Side-chain recognition between a minibinder and a VRR-NUC domain-containing protein

The target was a VRR-NUC domain-containing protein from Armatimonas sp., and the sequence used may represent just one domain of it.

Target sequence: MPGKRRDGQLCLRGMASIRPRKPRAEVEAQEQRAFFVWLRLHARQFPELRWVHAIPNGLWLGPKRGADAVELGLTAGVWDVFVPVPSSGCHGLYIELKAGRNRLTNEQVAFRTALEPLGFRFVVCRSWIEAVETVCKYLGLEKLGGQ

The starting design was a helical minibinder of 91 residues: MFSDEDIKKIGIKLVKEVKKQLKDPDDPVLEALSIIAEEGNPDMLRGMVENLEEDNEEYLDKFLKTMFGDFADELKEILKEVMEEVEKEKQ

Here is the predicted structure of the unmutated complex.
């Protein structure tokens, strides 16, 4: 595990050329933040972007509030971003932002398998820019990113 | 190279300088910049600064162009200037 070592080897861990990598969950969160900044910036011109929203399945709520969230309907496998606007022959678009080579969980695959035949589109994006391109293509806003 | 405190200073200075250069105080670029420079979560601004420090300008240029369109080049230059100003204040 680069970046951290047990006591007694701290000086070797401090060598300048080695930096700790960010966890993939932190990278995914950063990409999602950038995507939602872009949505807010452009929603004034394209109001349909206002309704794109996150479904906070990965939010840590503590033991008590986590159990309450499940009782209130938080559902494993639901993808993290939803575009609730019918377009491109679909009833809506789910986007999942995945860092690096991260894969969908089995629950996320099951969710897609159940709902894709019902007319929902599902796209995995590896960056916020891919998510922007995906939404623009889905909503017919391709000229927005092509300028 | 920049501490969390330095990144917060860069964010404050960046928003202030861009506000001076934009004639419309309601320009949505200012709202987006305020979110990016948010004091409580400086991770996005830190990423931009780190890309400049590591000479990874290709990714930063794509980021800024996608986010800010025609303002991207000017914003990049303002960010460089603000980073230099904060670095000088440490000496």
């Amino acid at each position: 595990m680069p970046g951290k070592r047990r006591d007694g080897q701290l000086c070797l861990r401090g060598m300048a050329s080695i930096r700790p990598r960010k966890p993939r969950a932190e990278v995914e969160a950063q990409e999602q933040r950038a995507f939602f900044v872009w949505l807010r910036l452009h929603a004034r011109q394209f109001p349909e972007l206002r309704w794109v929203h996150a479904i906070p399945n990965g939010l840590w709520l503590g033991p008590k509030r986590g159990a309450d969230a499940v009782e209130l309907g938080l559902t494993a496998g639901v993808w993290d971003v939803f575009v609730p606007v019918p377009s491109s022959g679909c009833h809506g678009l789910y986007i999942e932002l995945k860092a690096g080579r991260n894969r969908l969980t089995n629950e996320q695959v099951a969710f897609r398998t159940a709902l894709e035949p019902l007319g929902f589109r599902f796209v995995v994006c590896r960056s916020w820019i891919e998510a922007v391109e995906t939404v623009c293509k889905y909503l017919g806003l391709e000229k927005l990113g092509g300028q | 190279m920049f501490s969390d405190e330095d990144i917060k200073k860069i964010g404050i200075k960046l928003v202030k300088e861009v506000k001076k250069q934009l004639k419309d105080p309601d320009d949505p670029v200012l709202e987006a910049l305020s979110i990016i420079a948010e004091e409580g979560n400086p991770d996005m601004l830190r990423g931009m600064v780190e890309n400049l420090e590591e000479d990874n300008e290709e990714y930063l240029d794509k980021f800024l162009k996608t986010m800010f369109g025609d303002f991207a080049d000017e914003l990049k230059e303002i960010l460089k200037e603000v980073m230099e100003e904060v670095e000088k204040e440490k000496q």

The site centred on a helical stretch of the target, where nonpolar Ala34, Val37, Trp38 and Leu41 lay among Arg33, Arg40 and Arg44. Target Trp128 and Ile129 extended the nonpolar surface, and target Arg19 and Lys22 occupied loop positions. The binder met this site with helices 2, 3 and 4. Every structure and binding outcome described here was computed, not measured. Below, target residues are always marked as such, and all others belong to the binder.

Round 1. For the Tyr59→Thr + Phe68→Ile variant, predicted affinity fell far below that of the starting design, which remained the current lead. In helix 4, Tyr59 had only grazed target Glu31 and Trp128, and Phe68 target Leu41. The variant could not be placed reliably on the target. Such light contacts hardly explain the loss, so one or both rings may have supported the binder's own fold.

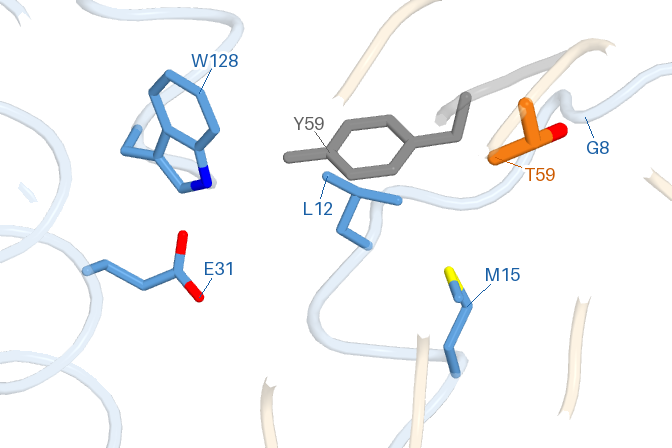
Tyr59→Thr is shown with target Glu31 and Trp128, with the old side chain in gray, the new one in orange and target residues in blue. Only one of the repeated predictions is pictured each time, with dashes for its possible hydrogen bonds; the text goes by what most predictions agree on, which may be fewer bonds.

Round 2. Once Glu54→Asp + Asp55→Gly was introduced, the design became a tighter binder in the prediction and took over as the current lead. Neither position, at the end of helix 3, had held a steady target contact. The pose now shifted and Asp54 formed a salt bridge with target Arg19, although Asp43 came near the like-charged target Glu26. The new ion pair may have helped, as may a more flexible loop at Gly55.

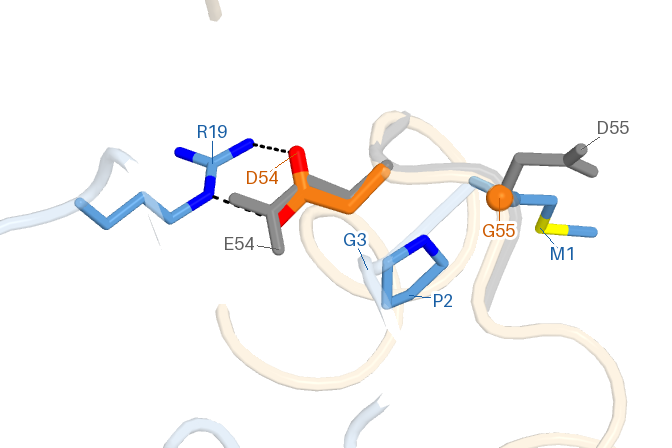
Glu54→Asp + Asp55→Gly is shown with target Arg19, the old binder superimposed on the new pose.

Round 3. When Met44→Arg + Phe63→Asn + Lys65→Leu + Thr66→Ser was assessed, the binder was predicted to underperform the current lead badly, with no dependable bound arrangement. Met44 had rested against target Arg33, Ala34 and Val37, and both Phe63 and Thr66 against target Trp128. Removing nonpolar surface while placing a positive charge beside target Arg33 probably undermined the centre of the interface.

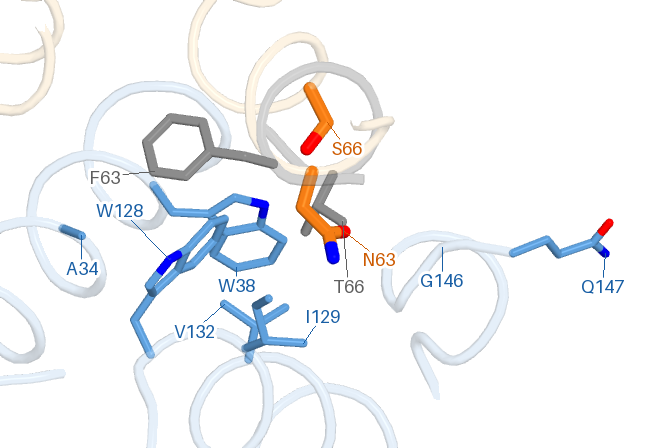
Thr66→Ser + Phe63→Asn is shown with target Ala34, Trp38 and Trp128.

Round 4. Placed in the current lead, Ile36→Leu + Gly47→Asn + Asn51→Phe seemed inconsequential for predicted binding and was not retained. Leu36 covered target Val37 as isoleucine had, and Phe51 found no steady partner. Asn47 hydrogen-bonded to target Lys22 and Gln30, but Met67 left target Leu41, so gains and losses may have cancelled.

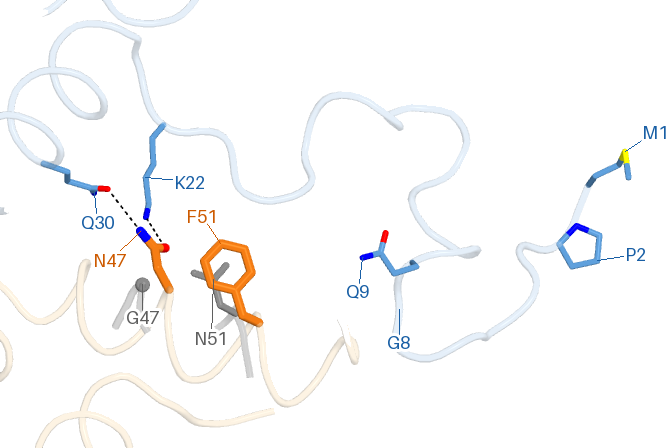
Gly47→Asn + Asn51→Phe is shown with target Lys22 and Gln30.

Round 5. Asp6→Glu + Ile35→Glu + Glu50→Asp made predicted binding stronger, and all three were carried forward. In helix 2, Ile35 had leaned on target Val37 and Arg40. Glutamate kept the valine contact and formed a salt bridge with the arginine, a plausible fit for a side chain with a nonpolar stem and a charged tip. Asp50 preserved the bridge to target Arg19, and position 6 stayed out of contact. The shifted pose also paired Glu31 with target Arg44 and Asp43 with target Lys22, while bringing Arg46 near the like-charged target Arg19.

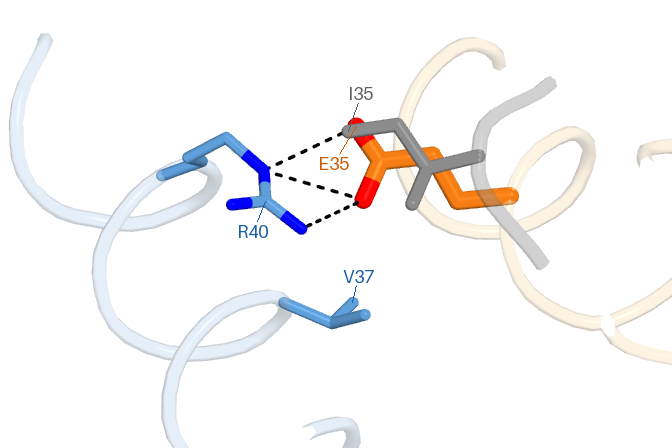
Ile35→Glu is shown with target Val37 and Arg40.

Round 6. For the Glu6→Asp + Glu39→Gly + Asn41→Ser + Met44→Ile variant, computed affinity stayed level, and the current lead stood. Ile44 kept methionine's contacts with target Arg33 and Ala34 but not target Gln30, while Ser41 largely withdrew from target Arg33. New salt bridges from Glu53 and Asp54 to target Arg19 may have offset the reduced packing.

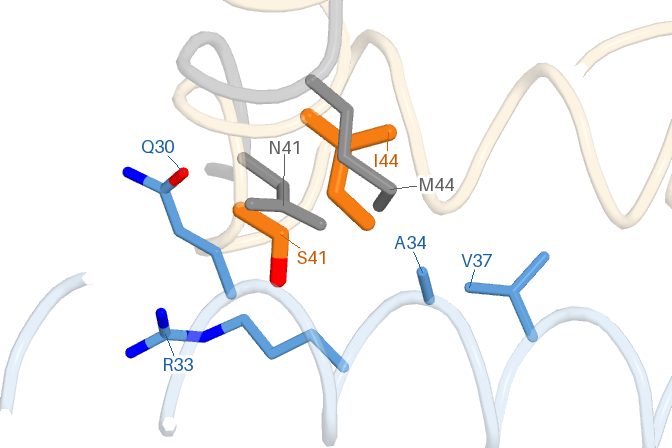
Met44→Ile + Asn41→Ser is shown with target Gln30, Arg33 and Ala34.

Round 7. With Pro28→Val + Ala32→Ile introduced, the design became a weaker binder in the model. Val28 still met target Leu41 and Arg44, and Ile32 reached target Val37 as well as target Leu41. However, the pose moved, Glu35 and Ile36 lost target Val37, and Asp43 lost target Lys22. Extra bulk at position 32 may have displaced helix 2.

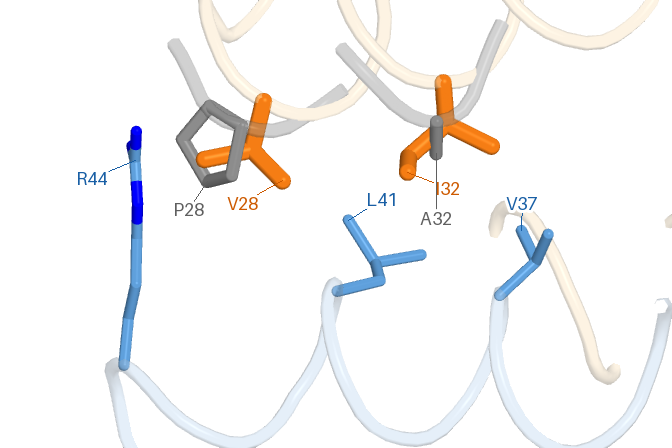
Pro28→Val + Ala32→Ile is shown with target Val37, Leu41 and Arg44.

Round 8. On assessment, Glu35→Arg + Asp43→Ser + Met44→Leu + Glu53→Asp was expected to underperform the current lead by a wide margin, and no credible complex emerged. The substitutions removed the acidic partners of target Arg40 and Lys22. Repulsion between Arg35 and target Arg40 was a likely contributor, though it was not tested alone.

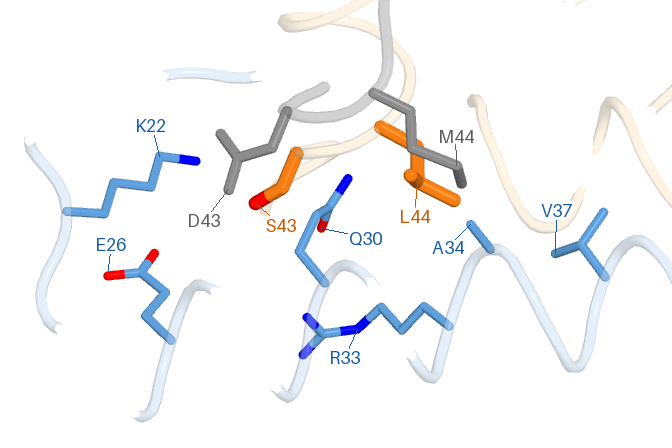
Met44→Leu + Asp43→Ser is shown with target Lys22, Gln30, Arg33 and Ala34.

Round 9. In the current lead, Glu58→Leu + Thr66→Gly + Met67→Gly appeared highly unfavorable to modelled binding and left the pose uncertain. Thr66 had nestled against target Trp128, Ile129 and Val132, and Met67 against target Val37, Trp38, Leu41 and Trp128. Glycine has no side chain to cover this nonpolar patch, and adjacent glycines may also have loosened helix 4.

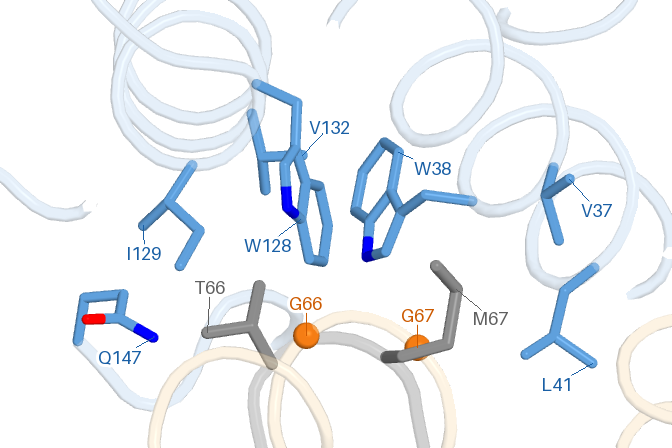
Met67→Gly + Thr66→Gly is shown with target Trp38, Leu41 and Trp128, the variant superimposed on the earlier pose.

Round 10. Pro28→Val + Asp43→Val + Asp50→Leu + Glu53→Arg made predicted binding much weaker. In a shifted pose, Val28 kept proline's partners, but Val43 traded the salt bridge with target Lys22 for contact with target Gln30, and Leu50 lost target Arg19. Stripping negative charge from helix 3 probably spoiled its match to the target's basic loop residues.

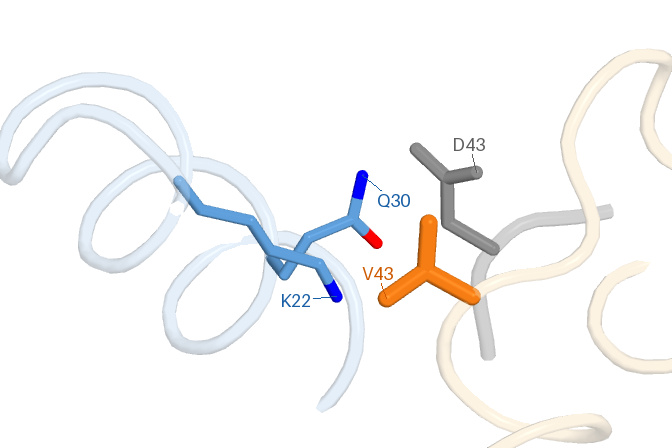
Asp43→Val is shown with target Lys22 and Gln30.

Round 11. For the Asp43→Glu + Asp50→Glu + Lys62→Asp variant, predicted affinity fell sharply, and no trustworthy pose was found. The aspartates had paired with target Lys22 and Arg19, and Lys62 had lain against target Ile129. Because earlier leads had accommodated Glu50, the short, acidic Asp62 or the lengthening of both acids together seemed the likelier cause.

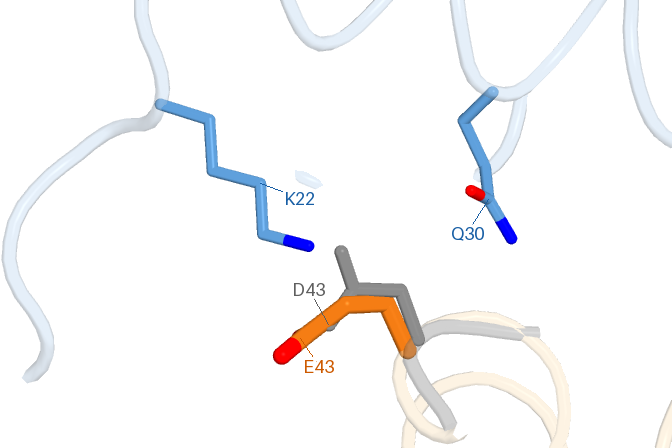
Asp43→Glu is shown with target Lys22 and Gln30, the variant superimposed on the earlier pose.

Round 12. Once Pro28→Tyr + Glu31→Lys was introduced, the design was predicted to bind more weakly. Tyr28 kept target Leu41 but lost target Arg44, and Lys31 merely brushed that arginine, with which glutamate had formed a salt bridge. The pose shifted, taking Met67 and Phe68 off target Leu41. Either the charge reversal or the large ring could have been responsible.

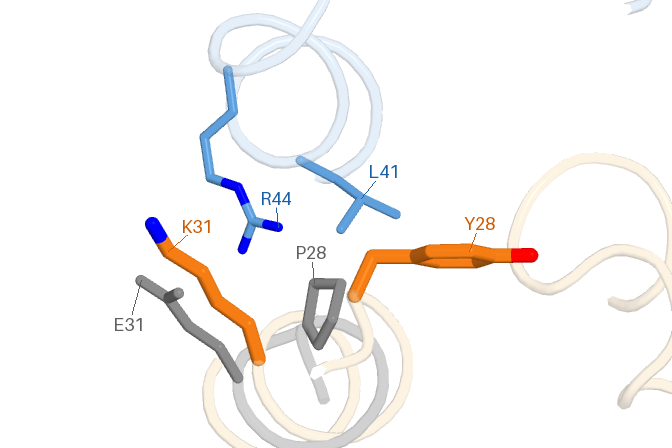
Pro28→Tyr + Glu31→Lys is shown with target Leu41 and Arg44, the old binder superimposed on the new pose.

Round 13. When Val18→Ile + Glu35→Ile + Asp43→Glu + Leu45→Phe was assessed, the binder underperformed the current lead in the prediction. Ile35 retained target Val37 but gave up the bridge to target Arg40. In the altered pose, Glu31 paired with that arginine and Glu43 with target Arg19 and Lys22, so the contacts alone did not explain the decline. Ile18 and Phe45, neither in steady contact with the target, may have disturbed the fold.

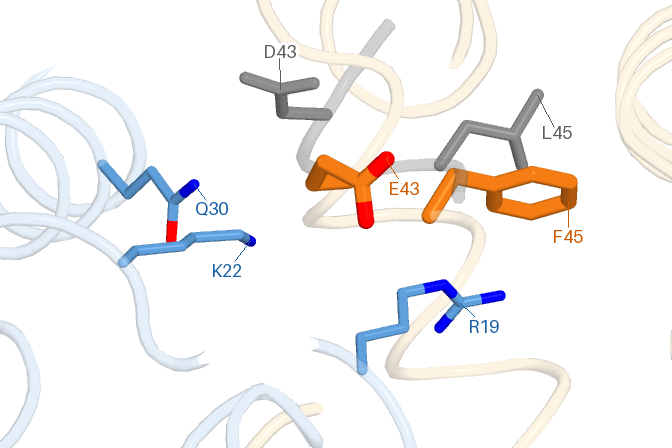
Asp43→Glu + Leu45→Phe is shown with target Arg19, Lys22 and Gln30.

Round 14. Met44→His + Glu53→Met + Glu58→Phe seemed unfavorable to computed binding. His44 still touched target Gln30 and hydrogen-bonded to target Glu31, but abandoned target Arg33 and Ala34. The binder's own Glu31 lost its bridge to target Arg44, and positions 53 and 58 remained unengaged. The hydrogen bond apparently did not repay the lost interactions.

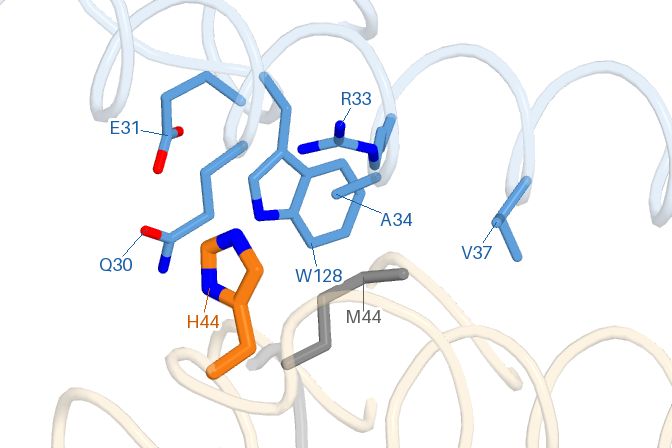
Met44→His is shown with target Gln30, Glu31, Arg33 and Ala34.

Round 15. Glu39→Gly + Met44→Ile + Gly47→Asn + Ala72→Gly strengthened predicted binding, and the variant became the current lead. Ile44 sat against target Arg33 and Ala34, while Asn47 took over methionine's contact with target Gln30. Asp43 switched its salt bridge from target Lys22 to target Arg33, and target Arg19 gained Glu53 and Asp54 as partners and no longer lay close to Arg46. Neither new glycine engaged the target. All but Ala72→Gly had appeared in the neutral rounds 4 or 6, so the benefit may have come from the combination or indirectly from Gly72.

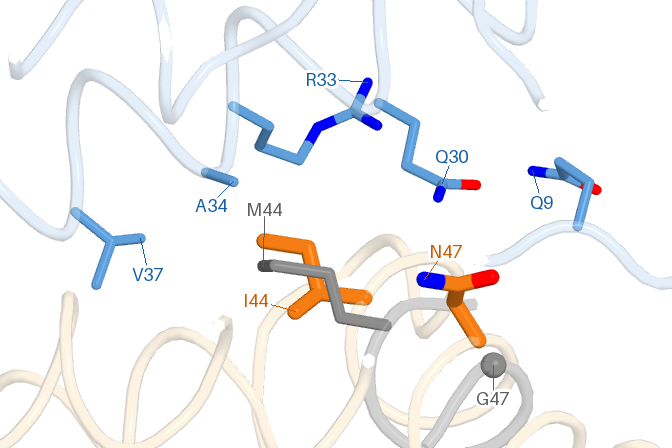
Met44→Ile + Gly47→Asn is shown with target Gln30, Arg33 and Ala34.

Round 16. For the Phe2→Tyr + Ser34→Thr + Arg46→Met variant, predicted affinity rose, making it the current lead. None of these positions had held a steady contact. Now Tyr2 made a backbone hydrogen bond with target Arg19 and Met46 lay against the same residue, while Thr34 stayed unengaged. Glu53 and Asp54 lost their bridges to that arginine, which suggested that close, uncharged neighbours could serve it better than additional ion pairs.

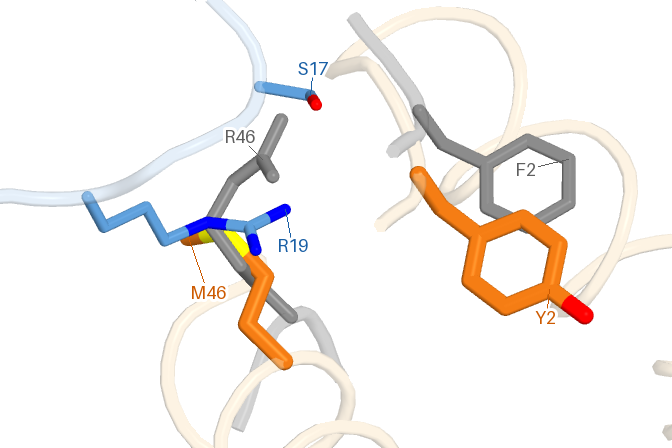
Phe2→Tyr + Arg46→Met is shown with target Ser17 and Arg19.

Round 17. After Met1→Leu + Glu31→Gln + Asp43→Met, the design became a far weaker binder in the model. The salt bridges from Glu31 to target Arg44 and from Asp43 to target Arg33 disappeared. Leu1 touched target Ser17 and Met43 met target Glu26 and Gln30, but this packing seemed a poor replacement for complementary charge.

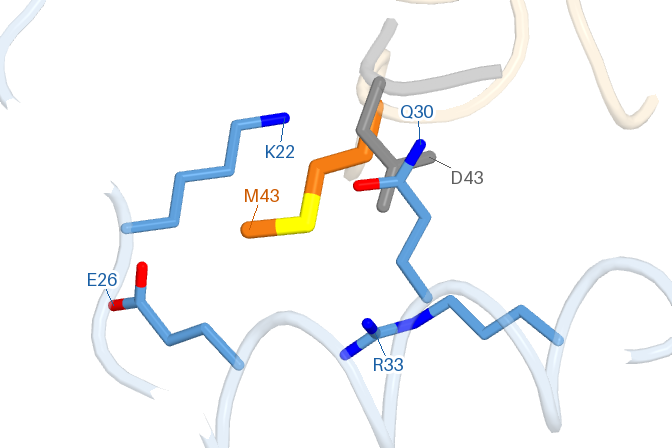
Asp43→Met is shown with target Glu26, Gln30 and Arg33.

Round 18. Assessed with Ala32→Ile + Glu35→Leu + Ile44→Glu, the binder was predicted to fall far short of the current lead, and its placement was unresolved. Leu35 could not form an ion pair with target Arg40, Glu44 put a charge where isoleucine had covered target Ala34, and Ile32 repeated the bulk of round 7 beside target Leu41. Any of these could have contributed.

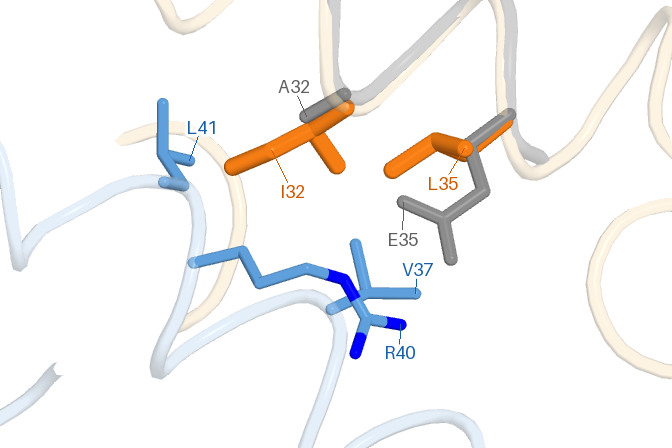
Glu35→Leu + Ala32→Ile is shown with target Val37, Arg40 and Leu41, the variant superimposed on the earlier pose.

Round 19. Placed in the current lead, Pro28→Asp + Met46→Tyr + Lys62→His + Thr66→Ile appeared unfavorable to predicted binding. Asp28 gained a salt bridge with target Arg44 but left target Leu41, and Asp26 lost its backbone hydrogen bond with that arginine. Tyr46 did not hold target Arg19, and both His62 and Ile66 drew away from target Ile129. These scattered losses probably outweighed the new ion pair.

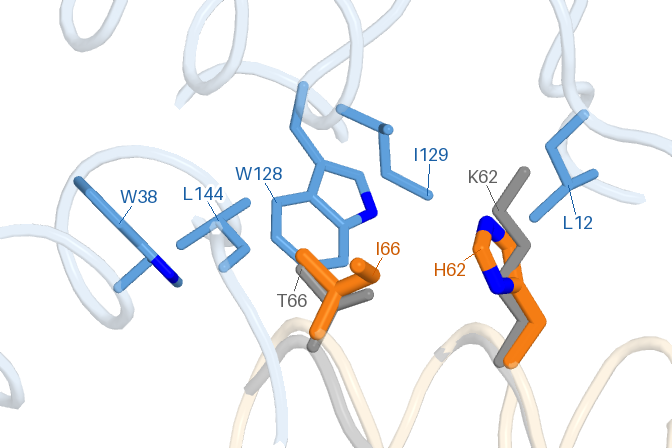
Thr66→Ile + Lys62→His is shown with target Trp38, Trp128 and Ile129, the old binder superimposed on the new pose.

The best design overall came from round 16 and combined the substitutions of rounds 2, 5, 15 and 16. It was predicted to bind far better than the starting design, through a confidently modelled interface.

Final sequence: MYSDEEIKKIGIKLVKEVKKQLKDPDDPVLEALTEIAEGGNPDILMNMVDNLEDGNEEYLDKFLKTMFGDFGDELKEILKEVMEEVEKEKQ

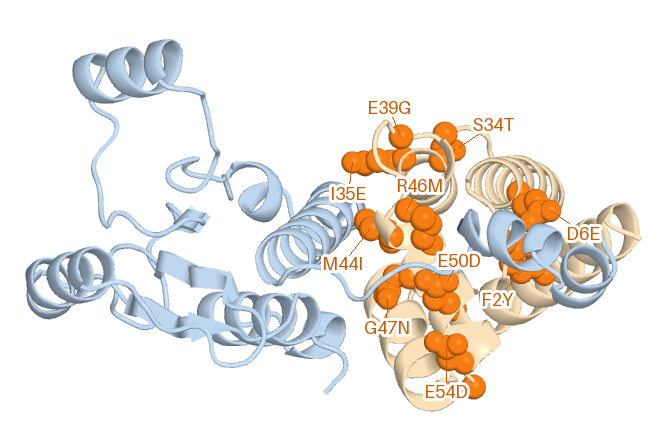
The final complex is shown with the target in pale blue, the binder in pale orange and the side chains that differ from the start as orange spheres.

Against this target, the predictions favored a nonpolar centre bordered by acids. In the centre, Pro28 and a small Ala32 covered target Leu41, Ile36 covered target Val37, and isoleucine or methionine at position 44 covered target Ala34. From helix 4, Lys62, Phe63, Thr66 and Met67 supplied nonpolar surface for target Trp38, Trp128 and Ile129. At the border, the favored pairings were Glu31 with target Arg44, Glu35 with target Arg40, Asp43 with target Arg33 and Asp50 with target Arg19. Uncharged Tyr2 and Met46 also engaged target Arg19, and Asn47 met target Gln30.

The predictions disfavored variants that neutralized or reversed those acids, enlarged position 32, put polar or charged groups at position 44, or trimmed the large nonpolar side chains of helix 4. Because every round combined substitutions, these preferences remain inferences, best supported where several rounds agreed.